The starting design was a 119-residue nanobody (VHH), modelled against the helices of a bacterial ClbS/DfsB family four-helix bundle protein.

Target sequence: MTLDEILQDIHALEEDLQNYERKYGVLSETFYESYIAGEEPADDAWVLDWSGWAGAYQILVARRQQYRELMANLKATTSLPTIIERTARREPLQSLSAMRCMFTP

Starting nanobody: EVQLVESGGGVVQPGGSLRLSCAASGFTIGDSYMSWVRQAPGKGPEWVSSIFAGVDKTMYADSVKGRFTISRDNSKNTLYLQMNSLRPEDTALYYCAKDFYRGYPFVRSSQGTLVTVSS

A model of the two together, with the target as the first chain:
């Protein structure tokens, strides 16, 4: 995944998590720890919501780890100010034309 | 490079069973949020089941709960879907997905494996 693709995923996941947090009144990390430990909704109407919430949280954690790894690699050969400047101007950092996996559903 | 290859589909009578496999390469399946998704003819994708990275927590759509079981074998880097008590409405193209999340345009390309439940 490219840096831009990872950021888009992170931002979309954060938005969805904020919507869940607002709806249910609990931060996603707190919900996730309880859900993974086996606490499930009694009402079937909540099953899909809670499943989607827990899945979104785990994917966000994975995307943040991917971001850290990609950024560490870029910073090994390019200063952060240079990375920021090139990204803001949409200039290649070597090969930012990595595979995009975007499909119309 | 990441690849997912499904197998184990076929034609089966109602009430029958099938076991689907998804062989992964280019990443560790046990470190990933993995899902089974199905698409019936003329329908959009339908989430079936997921397994969380790093733990044995599983999730199922209501339509398959109690009949389907998701599992993985980390030594073979393979995801499974055991399908029991199959019904005609389970007929679909089945595929596995890494980090499947509704509303996102992320999917690893896969062929899928066709399951047909008919008399």
């Amino acid at each position: 995944m490219t840096l831009d693709e990872i950021l888009q995923d992170i931002h979309a996941l954060e938005e969805d998590l904020q919507n869940y947090e607002r709806k249910y009144g609990v931060l996603s990390e707190t919900f996730y720890e309880s859900y993974i430990a086996g606490e499930e909704p009694a009402d079937d109407a909540w099953v899909l919501d809670w499943s989607g919430w827990a899945g979104a949280y785990q994917i966000l954690v994975a995307r943040r780890q991917q971001y850290r790894e990609l950024m560490a690699n870029l910073k090994a050969t390019t200063s952060l100010p240079t990375i920021i400047e090139r990204t803001a101007r949409r200039e290649p950092l070597q090969s930012l034309s990595a595979m995009r996996c975007m499909f119309t559903p | 490079e990441v690849q997912l290859v499904e197998s184990g589909g076929g034609v089966v009578q109602p009430g029958g069973s099938l076991r689907l496999s998804c062989a992964a390469s280019g990443f560790t399946i046990g470190d990933s949020y993995m899902s089974w998704v199905r698409q019936a003819p003329g329908k959009g994708p339908e989430w079936v089941s997921s397994i969380f990275a790093g733990v044995d927590k599983t999730m199922y759509a209501d339509s398959v709960k109690g009949r389907f079981t998701i599992s993985r074998d980390n030594s073979k880097n393979t995801l499974y879907l055991q399908m029991n008590s199959l019904r005609p409405e389970d007929t679909a193209l089945y595929y596995c997905a890494k980090d499947f999340y509704r509303g996102y345009p992320f999917v690893r390309s896969s062929q899928g494996t066709l399951v047909t439940v008919s008399s």

Numbering is sequential along each chain, with no antibody scheme applied. The binder's F52 lay among target Y32, Y35, I36, A54, G55 and Q58, and its Y33 rested on target G55 and I59. Binder Y101 reached target L13, D16 and A56, while binder K57 and D99 formed salt bridges with target E40 and R63, respectively.

All structures and outcomes here were computed, not measured in an assay. Each mutant was built on and compared with the reference, the best design up to that point.

## Mutant 1: positions 52 and 98

The F52→S, K98→S mutant showed greatly reduced predicted binding. It could not be placed reliably, so its contacts were unknown. Serine removed binder K98's positive charge from beside target R63, but also replaced the broadly packed ring of binder F52. Losing the ring was the likelier cost, though neither swap was tested alone.

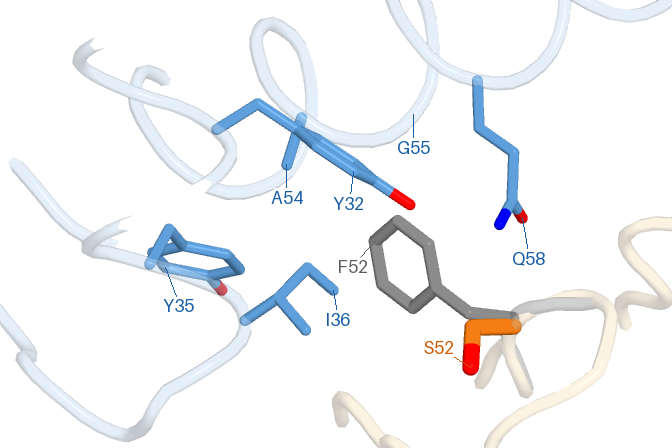
F52→S overlaid on the earlier pose near target Y32, Y35 and I36, with the old side chain gray, the new one orange and target residues blue. Throughout, dashed lines are the polar contacts of just the one model drawn; the text follows the consensus of the predictions, so the two can differ.

## Mutant 2: positions 33 and 52

The Y33→F, F52→R mutant's predicted affinity sank below that of the reference, and no dependable pose emerged. The first swap only removed a hydroxyl, whereas the second put a charge where a ring had met a largely nonpolar target patch, plausibly the greater disturbance.

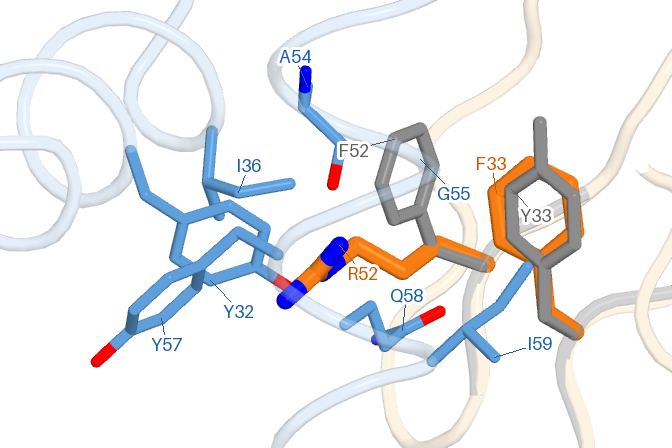
F52→R and Y33→F overlaid on the earlier pose near target Y32, I36, G55 and I59.

## Mutant 3: positions 33 and 107

Calculations indicated that Y33→N with V107→T disfavored complex formation. The mutant's placement was uncertain. Binder V107 had made no consistent target contact, so suspicion fell on the small, polar asparagine, a poor substitute for a ring over target G55 and I59.

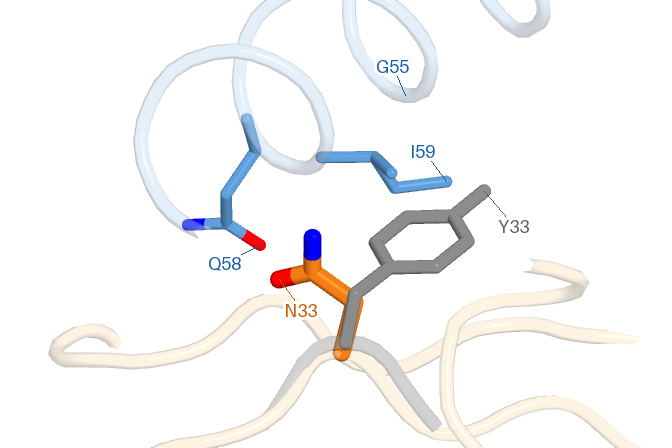
Y33→N overlaid on the earlier pose near target G55, Q58 and I59.

## Mutant 4: positions 33 and 104

Judged against the reference, the Y33→F, Y104→R mutant's modelled hold was firmer, and both swaps were carried forward. Binder Y104 had hydrogen-bonded to the backbone of target D9 and A12. Arginine instead touched target M1 and formed salt bridges with E5 and D9, a sensible match for that acidic stretch. Binder F33 kept the packing on target G55 and I59 and added Q58.

The pose also shifted, pairing binder R102 with target D16 and drawing binder F52 off target Y32 and Y35. Neither swap could take sole credit.

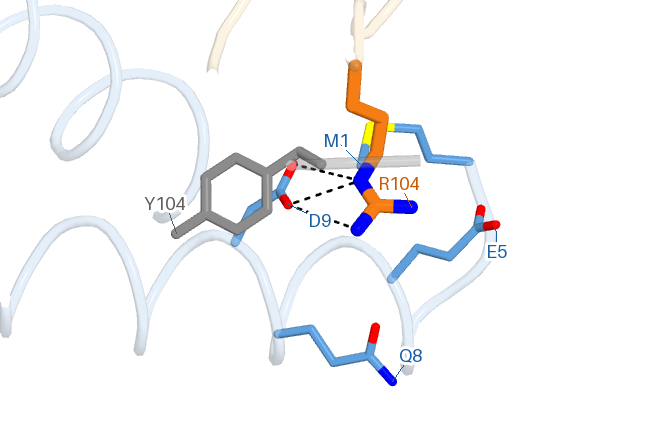
Y104→R near target M1, E5 and D9, with the old binder overlaid on the new pose.

## Mutant 5: positions 52 and 104

The swaps were F52→D and R104→Y, and the predicted hold was much looser. No reliable pose was found. Restoring tyrosine gave up the charge that had paired with target E5 and D9, while aspartate replaced a ring lying on target S51, A54, G55 and Q58. Burying an unpaired charge is generally costly, so both swaps may have hurt.

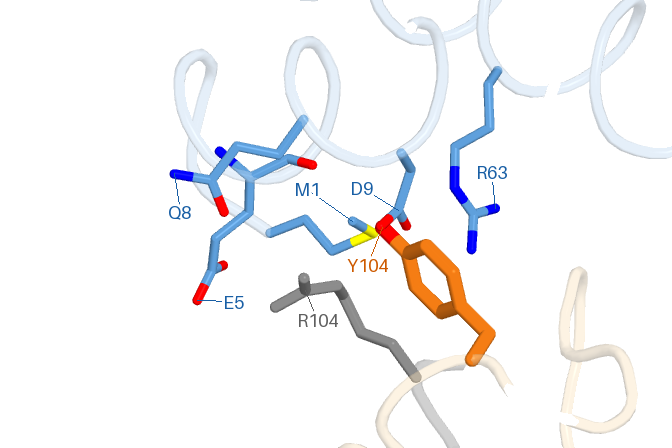
R104→Y overlaid on the earlier pose near target M1, E5, D9 and R63.

## Mutant 6: positions 32 and 57

With S32→Y and K57→R, the modelled complex seemed more tightly bound, and this mutant became the reference. Arginine preserved lysine's packing on target Y35 and I36 and its salt bridge to E40, and added a hydrogen bond to the Y35 backbone. Binder position 32, previously without a steady contact, now just grazed target Q66.

The pose moved again, returning binder W47 to target L48 and binder F52 to target Y32. Arginine's extra hydrogen-bond donors may have helped, but their effect was not isolated.

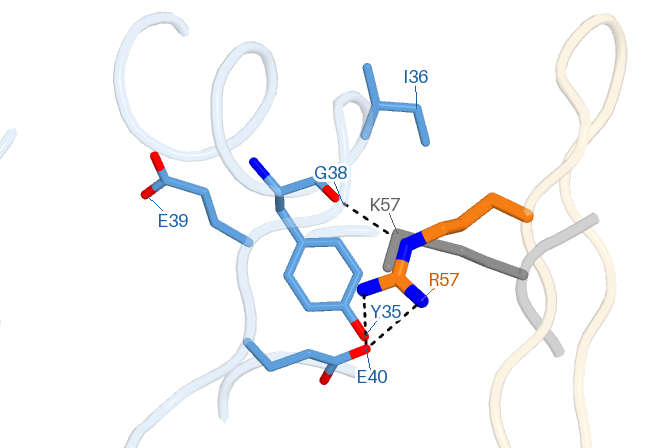
K57→R beside target Y35, I36 and E40.

## Mutant 7: positions 53 and 57

The A53→E, R57→S mutant showed sharply reduced predicted binding and had no trustworthy pose. Serine was presumably too short to replace arginine against target Y35, I36 and E40. Glutamate added bulk and charge where binder A53 had used only its backbone to bond with target Q58. Either swap could have contributed.

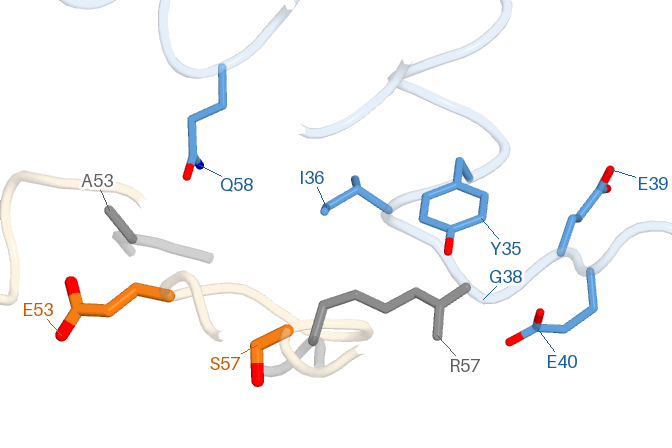
R57→S and A53→E overlaid on the earlier pose near target Y35, E40 and Q58.

## Mutant 8: positions 33 and 52

The F33→V, F52→N mutant's expected affinity fell far below the reference's. Its geometry was unresolved, but the two rings had covered target Y32, Y35, I36, A54, G55, Q58 and I59. Smaller side chains probably could not fill that space.

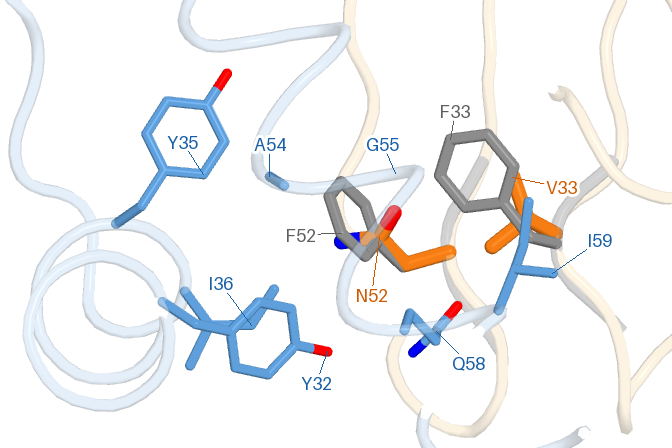
F52→N and F33→V overlaid on the earlier pose near target Y35, I36, G55 and I59.

## Mutant 9: position 102

Calculations indicated that R102→P favored complex formation, and the swap joined the reference. In the preceding pose, arginine had touched target L48 and formed a salt bridge with D49. Proline gave up that bridge and nestled against target L48, S51 and G52.

As the only swap, it earned the credit. Its compact ring probably suited the small target residues, and it may also have stiffened the binder's loop. An exposed salt bridge can be worth less than a close fit.

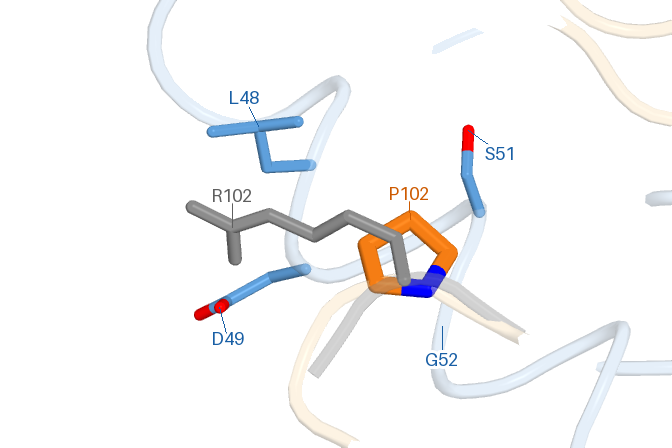
R102→P beside target L48, D49, S51 and G52.

## Mutant 10: positions 33 and 59

Against the reference, the F33→H, M59→Y mutant's computed hold was far looser. Histidine still lay on target G55 and I59 and added a hydrogen bond to Q58. Tyrosine bonded to the backbone of target Y35 but lost methionine's contact with target S51. Meanwhile, binder F52 and R57 both stopped packing against target Y35, suggesting that the new polar contacts did not repay the disturbed fit.

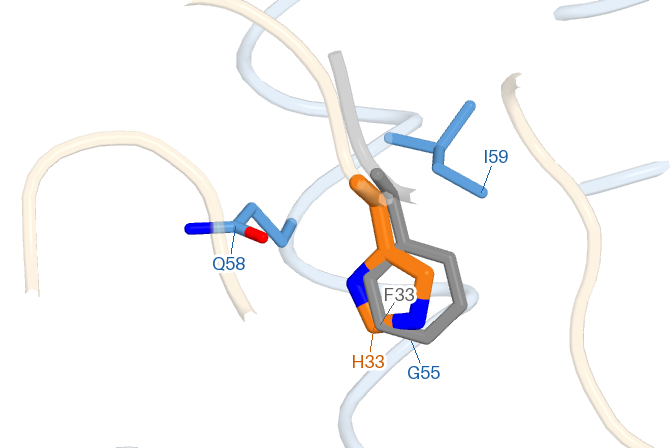
F33→H beside target G55, Q58 and I59.

## Mutant 11: positions 33 and 52

The swaps F33→V and F52→T left the predicted hold much looser. Valine kept target I59 but lost G55, while threonine kept target Y35 and I36 but lost Y32, A54 and Q58. These short, branched side chains apparently covered too little surface, despite new contacts elsewhere with target V47 and G38.

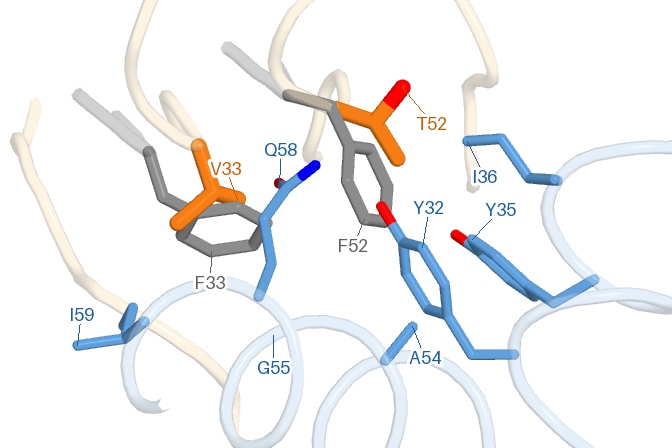
F52→T and F33→V beside target Y35, I36, G55 and I59.

## Mutant 12: positions 33 and 57

With F33→S and R57→K, the modelled complex seemed far more loosely bound. Serine hydrogen-bonded to target Q58 but no longer covered G55. Lysine stayed on target Y35 and I36 without arginine's backbone hydrogen bond or its bridge to target E40. Once more, a polar contact at binder position 33 appeared to be poor compensation for phenylalanine.

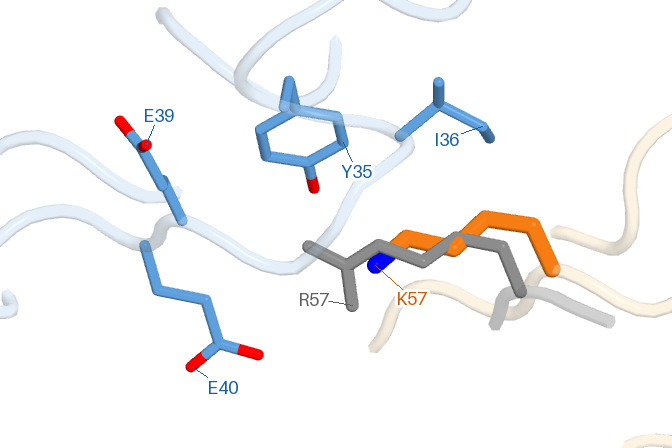
R57→K beside target Y35, I36 and E40.

## Mutant 13: positions 33 and 52

The F33→V, F52→D mutant showed greatly reduced computed binding. Valine touched only target Q58. Aspartate hydrogen-bonded to target Y35 and Q58 but abandoned Y32, I36 and A54, and binder R57 lost its bridge to target E40. The shrinking nonpolar contact probably outweighed the new bonds.

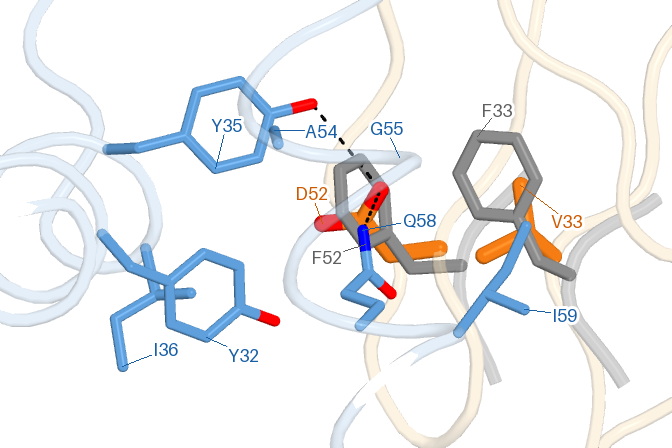
F52→D and F33→V beside target Y35, I36, Q58 and I59.

## Mutant 14: positions 99 and 101

The D99→H, Y101→M mutant's predicted affinity dropped far below the reference's, with no credible pose to inspect. Binder D99 had paired with target R63. Binder Y101 had fitted among target L13, D16, G52, G55, A56 and I59, hydrogen-bonding to D16. Histidine lacked the negative charge and methionine lacked both ring and hydroxyl, so either loss might have mattered.

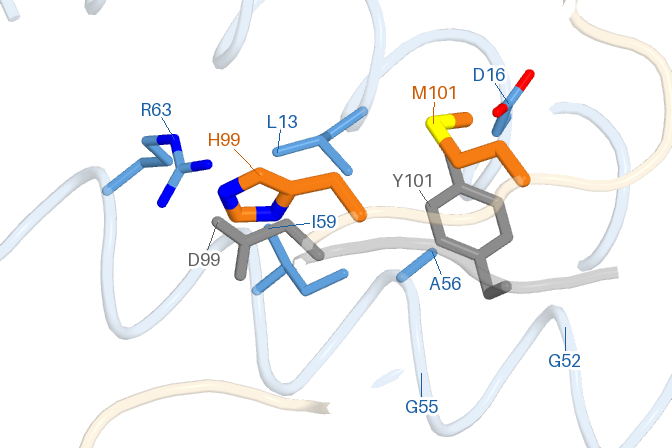
Y101→M and D99→H overlaid on the earlier pose near target L13, D16, I59 and R63.

## Mutant 15: position 101

Calculations indicated that Y101→Q strongly disfavored complex formation. Glutamine retained target L13, A56 and I59 but lost G52, G55 and the hydrogen bond to D16. This lone swap isolated the tyrosine's importance. Glycines leave a helix's backbone open to a flat ring, and tyrosine probably exploited that while its hydroxyl reached the aspartate.

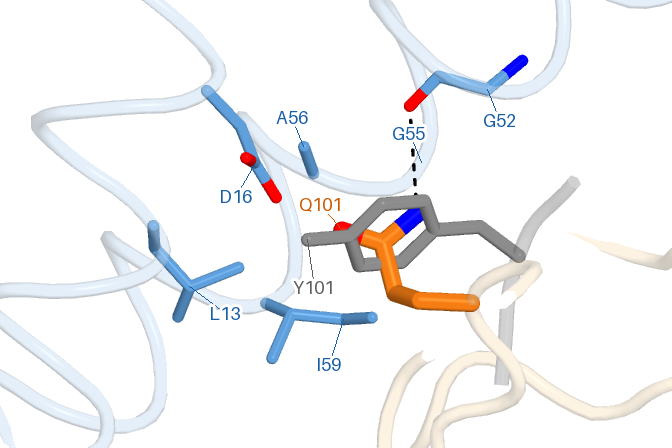
Y101→Q beside target L13, D16, G52 and G55.

## Mutant 16: positions 52 and 53

Compared with the reference, the F52→Y, A53→F mutant's predicted hold was looser. Tyrosine kept the same target neighbors as phenylalanine. Binder F53 preserved the backbone bond to target Q58 and added packing on Q58 and A62. These contacts did not explain the decline.

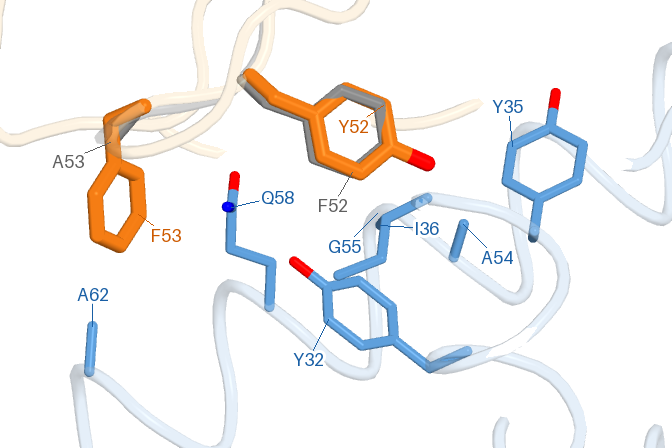
F52→Y and A53→F beside target Y32, Y35, Q58 and A62.

## Mutant 17: positions 57 and 59

The swaps were R57→G and M59→L, and the computed hold was about the same, so the reference stayed. Leucine took over methionine's contacts with target Y35 and S51. Glycine surrendered all of arginine's contacts with target Y35, I36 and E40, and no new contact explained why this was tolerated. Either the arginine mattered less than it appeared to, or leucine offset its loss.

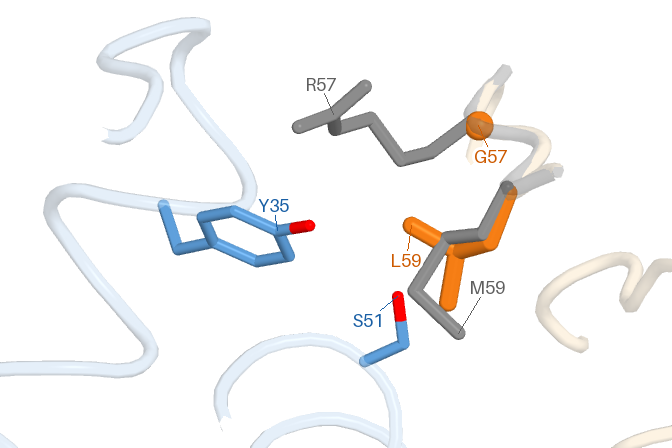
R57→G and M59→L near target Y35 and S51, with the old binder overlaid on the new pose.

## Mutant 18: positions 59 and 101

With M59→K and Y101→L, the modelled complex seemed much more loosely bound. Lysine kept methionine's packing and gained a hydrogen bond to target Y35 and a salt bridge to E40. Leucine, however, reached only target G55, A56 and I59, leaving L13, D16 and G52. Given the result of Y101→Q, the missing tyrosine was the likelier cause.

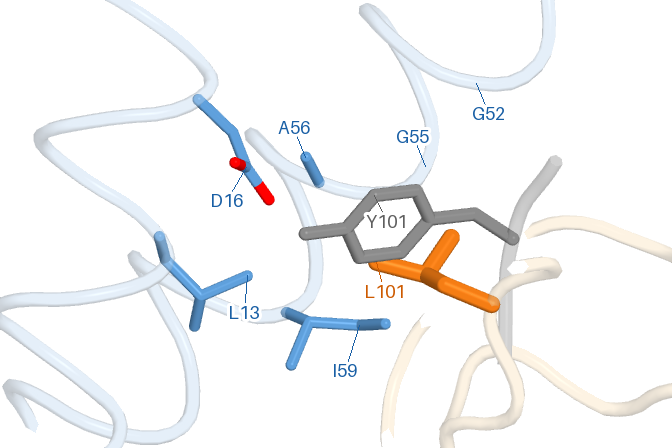
Y101→L beside target L13, D16, A56 and I59.

## Mutant 19: positions 32 and 99

The Y32→H, D99→N mutant showed essentially unchanged predicted binding and was not kept. Histidine lost only a glancing contact with target Q66. Asparagine stayed on target I59 without the salt bridge to R63. Binder K98 and R104 also no longer sat near that positive target residue, so reduced repulsion may have balanced the lost attraction.

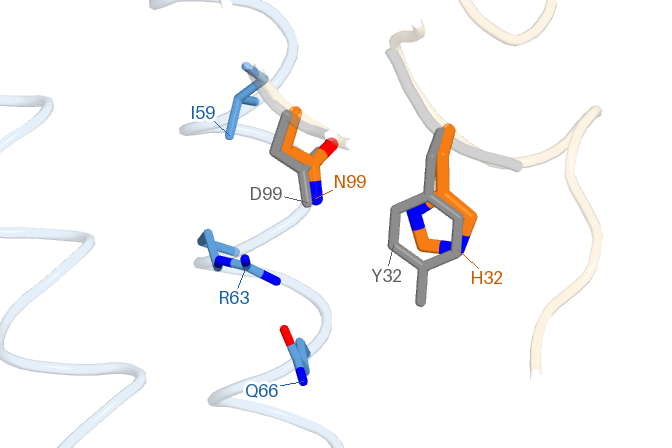
D99→N and Y32→H beside target I59, R63 and Q66.

## The resulting design

The overall best was mutant 9, which carried S32→Y, Y33→F, K57→R, R102→P and Y104→R and was predicted to bind far better than the start.

Final nanobody: EVQLVESGGGVVQPGGSLRLSCAASGFTIGDYFMSWVRQAPGKGPEWVSSIFAGVDRTMYADSVKGRFTISRDNSKNTLYLQMNSLRPEDTALYYCAKDFYPGRPFVRSSQGTLVTVSS

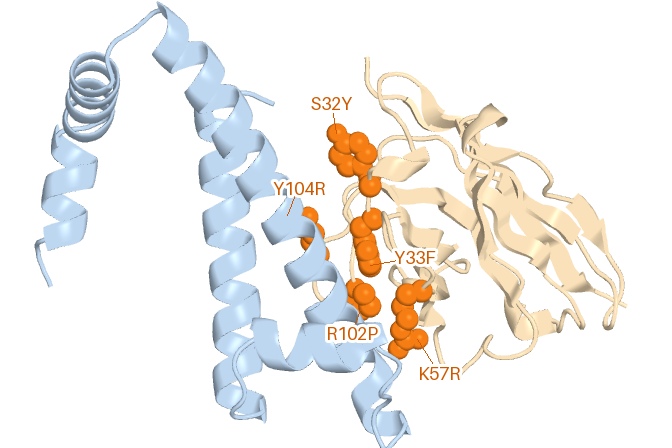
The whole final complex, with the target pale blue, the binder pale orange and side chains that differ from the start as orange spheres.

The predictions favored an aromatic core on the binder: F33 over target G55 and I59, F52 against the patch around target Y32, Y35 and I36, and Y101 lying across target G52 and G55 while bonding to D16. Beside it, they preferred a compact proline to arginine at binder position 102, facing target L48, S51 and G52.

Around that core, they favored designs with binder R104 near target D9 and binder R57 near target E40, although each arrived with another swap. The salt bridges from binder positions 57 and 99 looked negotiable, since each was lost in a double mutant that held level.

The swaps to avoid, by these predictions, were those putting smaller, more polar or charged side chains in place of F33, F52 or Y101. Every mutant that did so fared worse, even when it gained hydrogen bonds or salt bridges.